# Reshaping a nanobody against primosomal replication protein N

Our target is primosomal replication protein N from Pseudomonadota: MSRRTLGTNLLVIDGEVVQIETLRYTPAGIPLLSFVLRHLSEQVEAGMQRRVECDVNAMVMGPLAEKSQSIKVGEFVKASGFLAKRSLKSTQLVMHINTLDAI

Our starting nanobody, numbered sequentially along its chain: QVQLQESGGGLVQAGGSLRLSCAVSGSNLYISRMDWYRQAPGKQRELVASLTISRITNYADSVKGRFTITRDNAKNTVYLQMNSLKPEDTAVYYCHAKIRNFGPFGELYDYWGQGTQVTVSS

Predicted starting complex, target first:
Amino acid sequence: MSRRTLGTNLLVIDGEVVQIETLRYTPAGIPLLSFVLRHLSEQVEAGMQRRVECDVNAMVMGPLAEKSQSIKVGEFVKASGFLAKRSLKSTQLVMHINTLDAI
Amino acid sequence: QVQLQESGGGLVQAGGSLRLSCAVSGSNLYISRMDWYRQAPGKQRELVASLTISRITNYADSVKGRFTITRDNAKNTVYLQMNSLKPEDTAVYYCHAKIRNFGPFGELYDYWGQGTQVTVSS
Repeated sequence: MSRRTLGTNLLVIDGEVVQIETLRYTPAGIPLLSFVLRHLSEQVEAGMQRRVECDVNAMVMGPLAEKSQSIKVGEFVKASGFLAKRSLKSTQLVMHINTLDAI
Repeated sequence: QVQLQESGGGLVQAGGSLRLSCAVSGSNLYISRMDWYRQAPGKQRELVASLTISRITNYADSVKGRFTITRDNAKNTVYLQMNSLKPEDTAVYYCHAKIRNFGPFGELYDYWGQGTQVTVSS
């Protein structure tokens, strides 16, 4: 039972919610929640430890967006999903979240 | 090895003030968030105030405008300034910290102090 996958696009990251927008709806009525995750970790790169700090623009759609709307700034979460452009013309990336858990 | 020690609790008359302190001991600590919780007899422990490394604060509605959380990063110490105290603020106050343990997996760990009693008499 294998299925052909067109490509691999998976991001798993944790962070602090430093911004969160009010729940919105698309014209088709799909719930949409946007927020910013501030990530901090130490990683090994080329055999050396490196501190990584970055802000990740994130969004969640559908039922998970409604379940997640109670998240407050200052909460820590772990997310998994995929990366896509903010828009066709943008160079900015946004994480589209499939799973989101408080930690 | 990581220890949280509260101090500054005590007995105070309504309308008075107290300042709680919580010192975090240990080496190479990255403290992502420091919190104050409280628990009155017969009630569940509740979040009173939180302060993240990003300087985001959250307060319980019952204490907004009266309590202020601050942090001295040089001392790894968090403070709770409690003004205009009410008998309803009587509780054991617990310091809590989320500390990132940098290593291969970099996980966040929760640490708790033993608590300090605050009693507000009418």

Every structure and outcome here is a computed prediction, untested by experiment.

## 1. S54W + N58M + F102N

In the binder's CDR2, S54 hydrogen-bonds to target E16 and R38, and N58 to the backbone of target V73. In CDR3, F102 rests on target L40, S41 and E42.

The variant ranks far worse, with no reliable pose, so the starting design remains the current lead. Replacing small polar side chains with bulkier, greasier ones probably costs those hydrogen bonds, though we cannot single out one substitution.

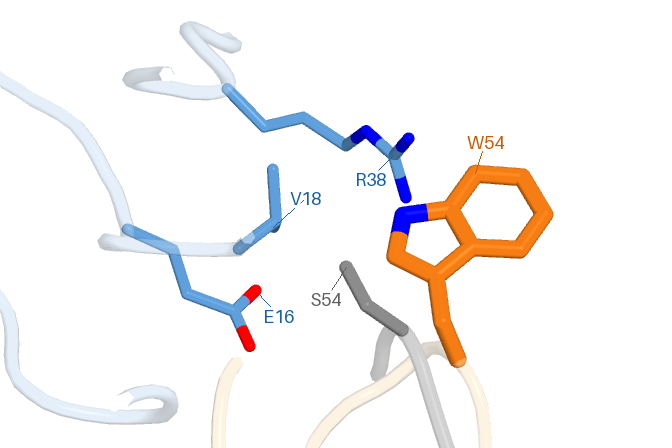
S54W is overlaid on the earlier pose near target E16, V18 and R38, with the old side chain gray, the new one orange and target residues blue. Throughout, dashed lines are the polar contacts of just the one model drawn; a bond that most other predictions lack is treated as absent in the text.

## 2. S32E + S54R

Binder S32, in CDR1, lies against target F76, while S54 bonds to E16 and R38.

This pair is predicted to destabilize the complex severely, and no convincing pose emerges. Glutamate may be a poor neighbor for a phenyl ring, and arginine may crowd the serine's site and repel target R38.

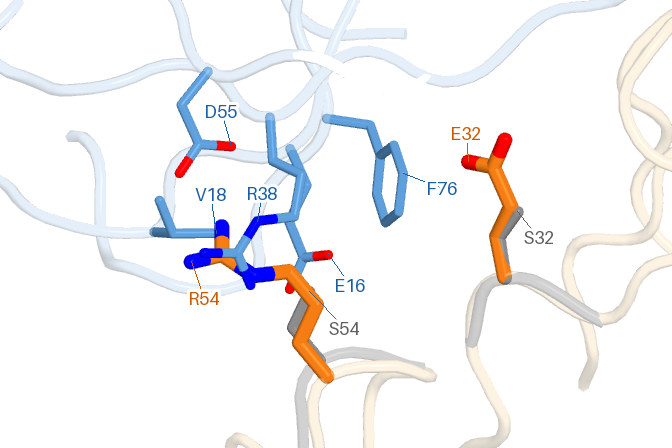
S32E and S54R are overlaid on the earlier pose near target E16, R38 and F76.

## 3. Y30D + R33W + R100F

In CDR1, Y30 covers target L40 and R33 leans on target F76. CDR3's R100 forms a salt bridge with target D14 and a hydrogen bond to the L40 backbone.

We get a far worse ranking and an uncertain pose. Phenylalanine can make neither of the arginine's polar interactions, and aspartate offers leucine little nonpolar surface, so both may contribute.

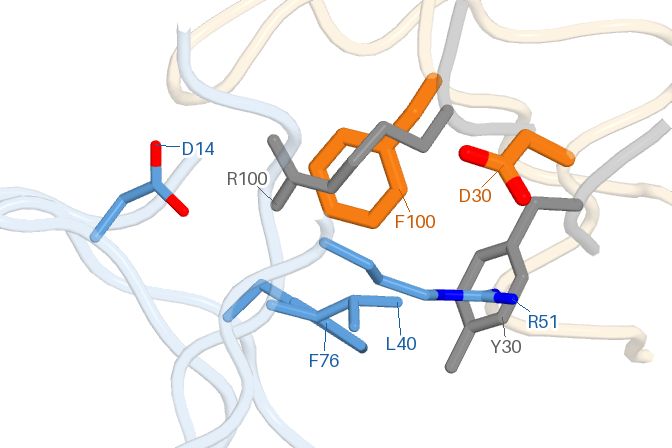
Y30D and R100F are overlaid on the earlier pose near target D14, L40, R51 and F76.

## 4. N58D + G103H

Binder N58 bonds to the backbone of V73, in a target loop. Binder G103, in CDR3, has no lasting contact.

The prediction is strong destabilization, without a dependable pose. If the asparagine donates to a backbone carbonyl, aspartate cannot stand in for it, although the histidine could also matter.

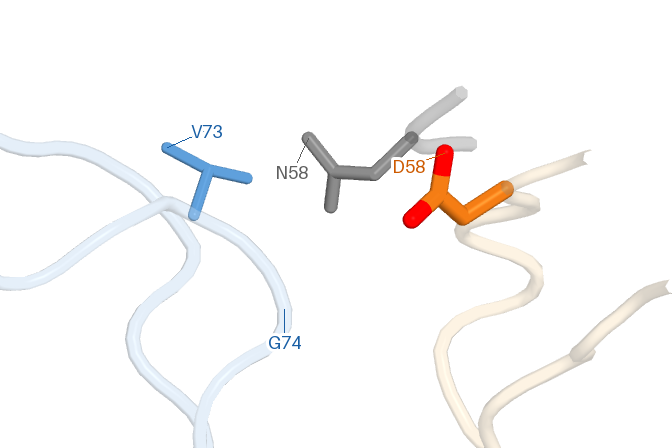
N58D is shown beside target V73 and G74.

## 5. S32Y + R100H

We return to binder S32, against target F76, and R100, paired with target D14 and the L40 backbone.

This variant also ranks far worse and cannot be placed reliably. Histidine, shorter and mostly neutral, probably loses the salt bridge, and tyrosine may be too large beside F76.

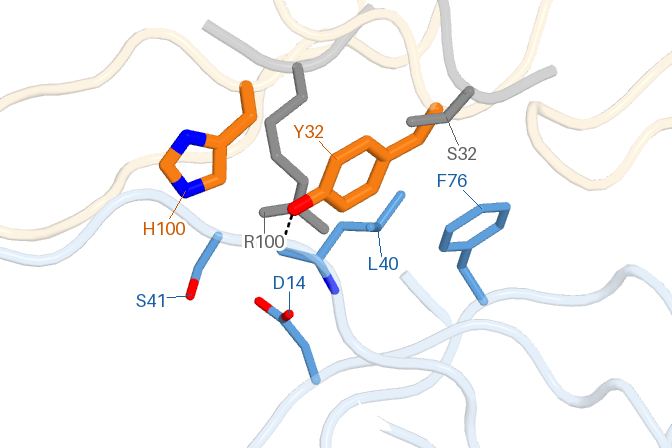
S32Y and R100H appear with target D14, L40, S41 and F76.

## 6. Y30W + R33K

Both positions are in CDR1, with Y30 on target L40 and R33 on target F76.

Together, these substitutions are predicted to stabilize the complex, giving us a new lead. W30 spreads over target L40, S41, E42 and R51, K33 keeps the F76 contact, and binder I56 gains one with target G74. The broader indole ring plausibly covers more of the strand surface, but we cannot separate its effect from the lysine's.

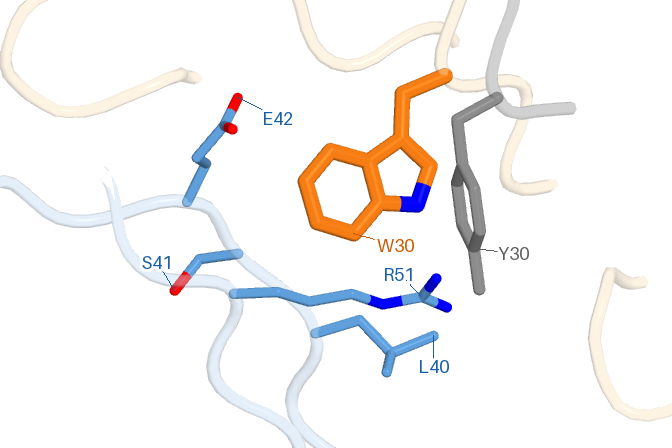
Y30W is shown against target L40, S41, E42 and R51.

## 7. R100K + L108Y

Binder R100 holds target D14 and the L40 backbone. Further along CDR3, L108 nestles against target F76 and I103.

The ranking is far worse than the current lead's, and the pose becomes uncertain. Lysine keeps the charge, so perhaps the site needs arginine's forked tip to reach both partners. Alternatively, the tyrosine may not fit.

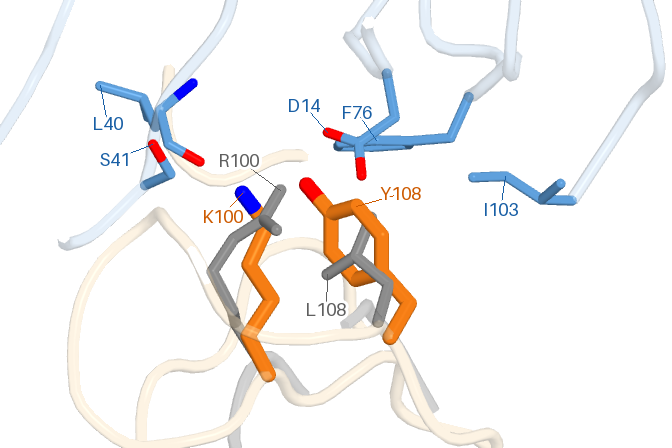
R100K and L108Y are overlaid on the earlier pose near target D14, L40, F76 and I103.

## 8. T52S + F102L

In the current lead, CDR2's T52 hydrogen-bonds to target E16 and lies against E16, G74 and F76. Binder F102 rests on target Q49.

The ranking is essentially unchanged, and we keep the lead. S52 retains the hydrogen bond but sheds the packing, while L102 only grazes target E42. That suggests the hydroxyl matters more than threonine's methyl, and that position 102 needs no ring.

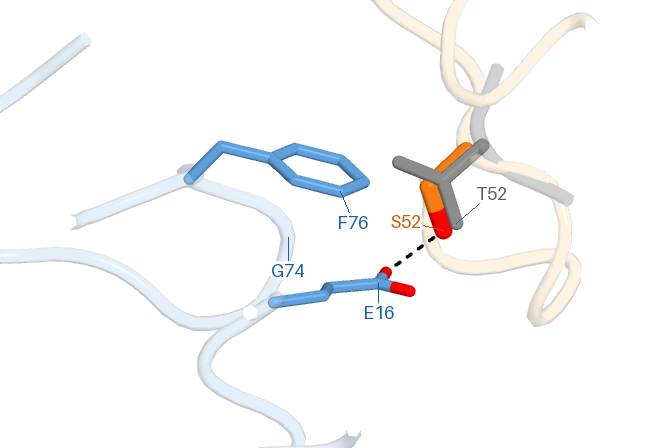
T52S is shown with target E16, G74 and F76.

## 9. I53N + R100F

CDR2's I53 contacts target L40, and R100 links to target D14 and the L40 backbone.

Predicted destabilization is large, with no trustworthy pose. R100F has now failed with different companions, which points toward the lost arginine, though polar asparagine may also suit L40 poorly.

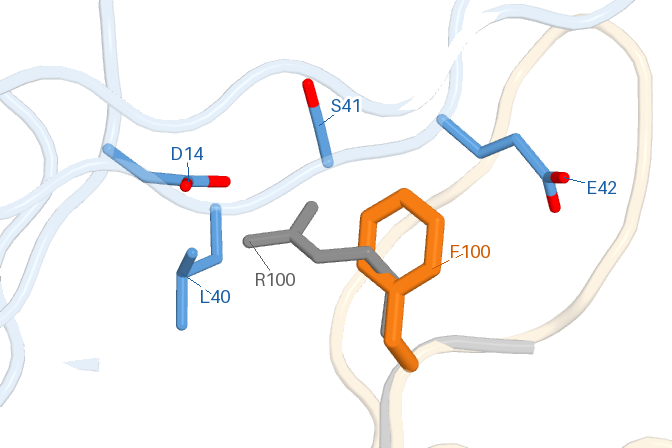
R100F is overlaid on the earlier pose near target D14, L40, S41 and E42.

## 10. S32L + F105G

Binder S32 touches target F76, whereas F105, in CDR3, has no consistent partner.

This one ranks better and becomes the lead. L32 sits on F76, and G105 skims target E42. The backbone of binder G103 now bonds to E42, and binder P104 meets target V44. Leucine may complement the phenyl ring, and glycine may let CDR3 settle closer; either could explain the gain.

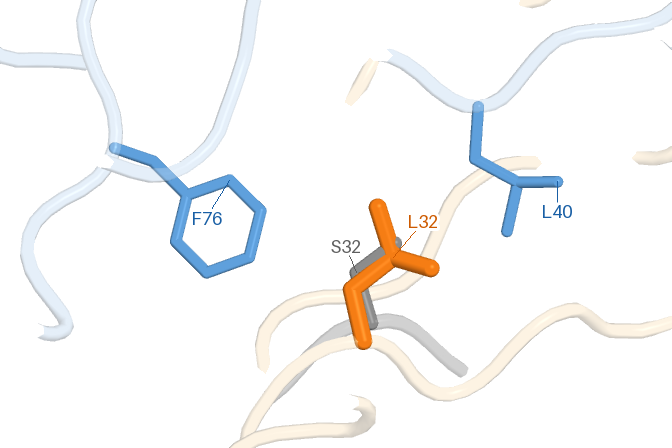
S32L is shown beside target L40 and F76.

## 11. G106S + L108I

Within CDR3, G106 makes no stable contact, and L108 lies against target F76 and I103.

The pair is predicted to stabilize the complex, so we carry both forward. S106 still has no regular partner, I108 only brushes target D14, F76 and I103, and binder R100 adds packing on target S41. These contacts do not clearly explain the improvement.

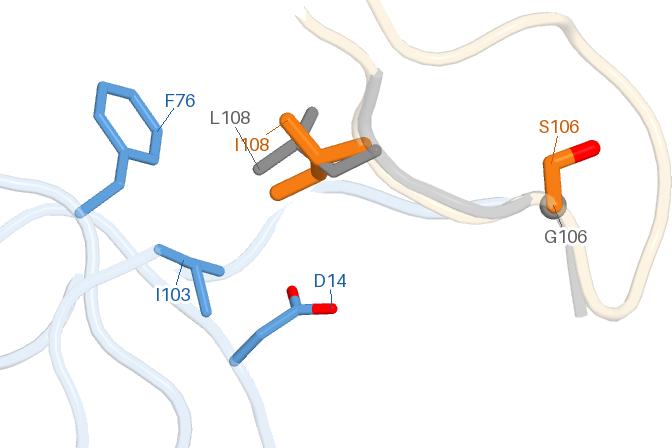
G106S and L108I appear with target D14, F76 and I103.

## 12. P104S + G105F

Binder P104 rests on target V44 and Q49, and G105 lightly touches target E42.

The variant ranks worse. S104 loses the proline's contacts, and the restored F105 merely grazes E42. Binder I53 gains packing on target L40, but W30 loses E42. Proline probably supplies both nonpolar surface and loop rigidity, though the returning phenylalanine may share the blame.

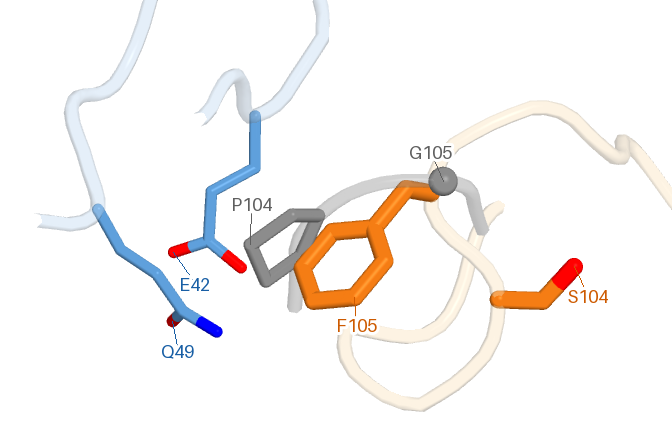
P104S and G105F are shown near target E42 and Q49, with the old binder overlaid on the new pose.

## 13. G103R + D110N

Binder G103 bonds to target E42 through its backbone, while D110, late in CDR3, has no steady partner.

We see no clear change in ranking, and the lead stands. R103 gives up that bond and just skims E42, and N110 brushes target I103. Meanwhile, binder F102 gains a backbone bond to target Q49, and P104 adds target E42 and Q43. Gains and losses may cancel.

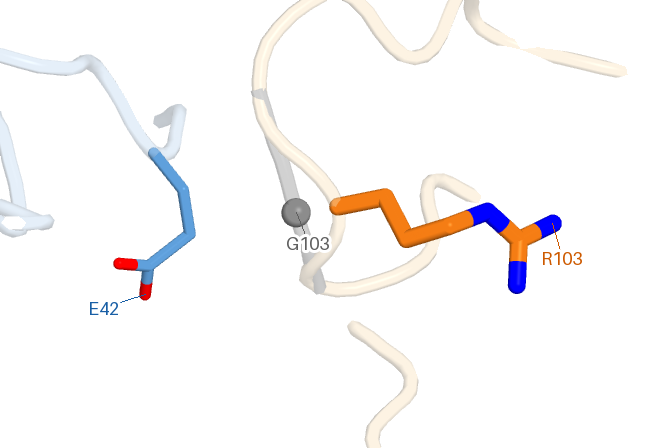
G103R is shown next to target E42.

## 14. N101G + F102K + G103R

These are CDR3 neighbors: N101 has no lasting contact, F102 grazes target E42, and G103 bonds to E42 through its backbone.

The trio ranks better and takes over as lead. G101 remains without a partner, K102 makes a backbone bond to target Q49, R103 only skims E42, and binder P104 gains packing on E42. A similar rearrangement accompanies G103R in variant 13 without improvement, so added flexibility at 101 or positive charge near E42 may make the difference.

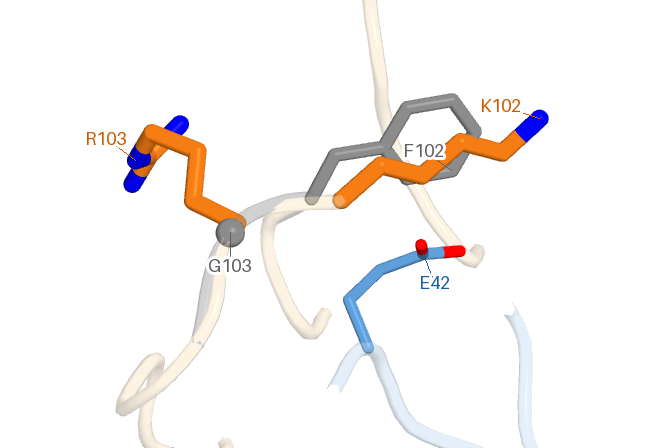
F102K and G103R are shown near target E42.

## 15. I53R + K98I

Binder I53 lightly touches target E16 and L40. CDR3's K98 lies on target F76 and I103 and hydrogen-bonds to the I103 backbone.

These substitutions are predicted to destabilize the complex. R53 packs against L40 but brings its charge close to target R51, and I98 keeps only F76. Repulsion and the missing hydrogen bond likely outweigh binder I108's firmer contact with target D14 and I103.

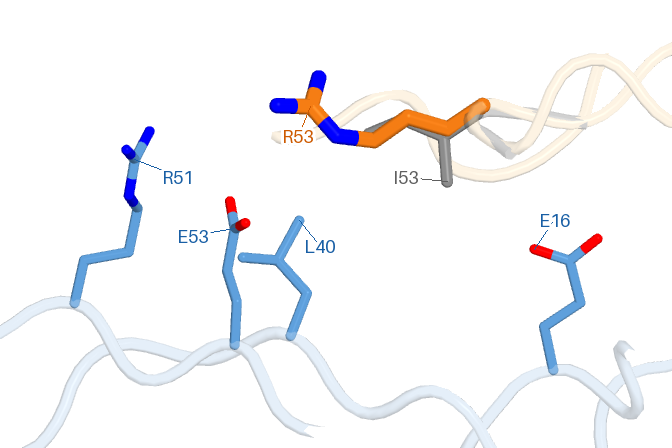
I53R appears with target E16, L40, R51 and E53.

## 16. W30F + R103A + I108V

Binder W30 covers target L40 and R51, R103 skims target E42, and I108 brushes target D14, F76 and I103.

Trimming all three gives a worse ranking. F30 contacts L40, S41 and E42 but loses R51, A103 has no steady partner, and V108 rests on target I103. Binder T52 and K102 gain packing on F76 and E42, respectively. Losing the indole's contact with R51, or the charge at 103, may be responsible.

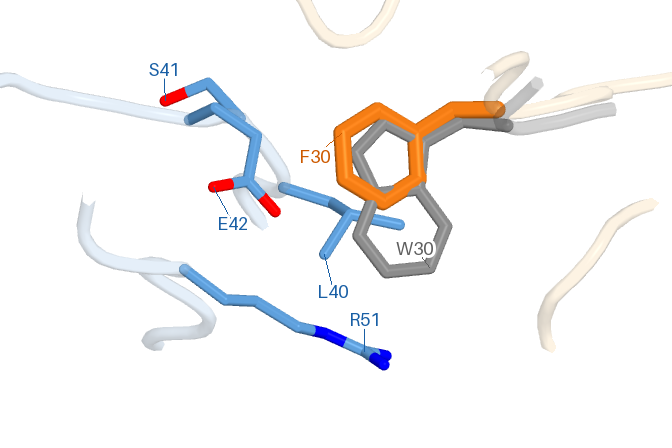
W30F is shown against target L40, S41, E42 and R51.

## 17. L32W + R103T

Binder L32 sits on target F76, and R103 grazes target E42.

The variant ranks far worse. W32 still meets F76, as binder T52 now does, and T103 brushes target E42 and Q49, while binder R100 loses target S41. These shifts seem small for such a drop. As with tyrosine earlier, a large ring at 32 may crowd the site, though a positive charge is also gone.

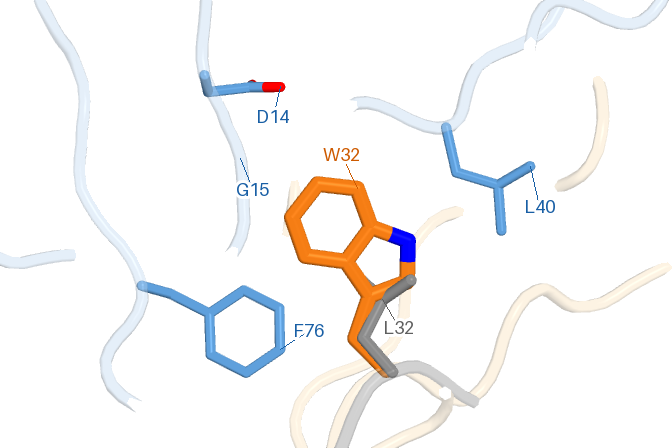
L32W appears with target D14, G15, L40 and F76.

## 18. R100Q + K102E

Binder R100 engages target D14, S41 and the L40 backbone, and K102's backbone bonds to target Q49.

The complex is predicted to be greatly destabilized, with no credible pose. Glutamine cannot form the salt bridge, and glutamate may be repelled by target E42.

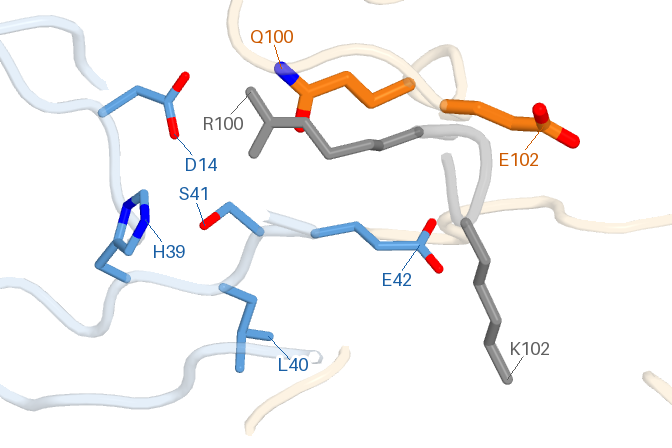
R100Q and K102E are shown with target D14, L40, S41 and E42.

## What the target wants

The best design is variant 14, which ranks far better than the start and has a confidently predicted interface: QVQLQESGGGLVQAGGSLRLSCAVSGSNLWILKMDWYRQAPGKQRELVASLTISRITNYADSVKGRFTITRDNAKNTVYLQMNSLKPEDTAVYYCHAKIRGKRPGSEIYDYWGQGTQVTVSS

It carries Y30W + S32L + R33K + N101G + F102K + G103R + F105G + G106S + L108I.

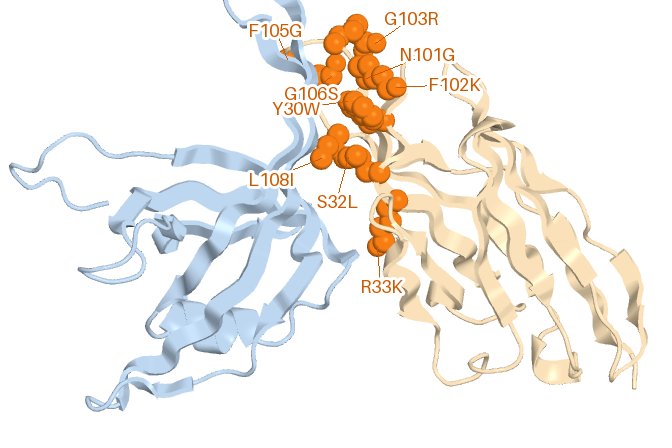
The final complex shows the target in pale blue and the binder in pale orange, with side chains that differ from the start as orange spheres.

So what do the predictions favor? Because substitutions always come in groups, each preference is an inference. The most consistent is arginine at binder 100, joining target D14 and the L40 backbone: every variant replacing it loses a reliable pose.

In CDR2, they favor a small hydroxyl at 52 for target E16, serine at 54 for E16 and R38, isoleucine at 56 against V18, V73 and G74, and asparagine at 58 for the V73 backbone. In CDR1, tryptophan at 30 suits target L40 and R51, while leucine at 32 and lysine at 33 meet F76. In CDR3, they favor lysine at 98 for the target's I103 backbone, proline at 104 against E42, Q43, V44 and Q49, and positive side chains at 102 and 103.

The predictions argue against large rings or negative charge at 32, bulk at 54, positive charge at 53 beside target R51, and acidic side chains at 58 or 102.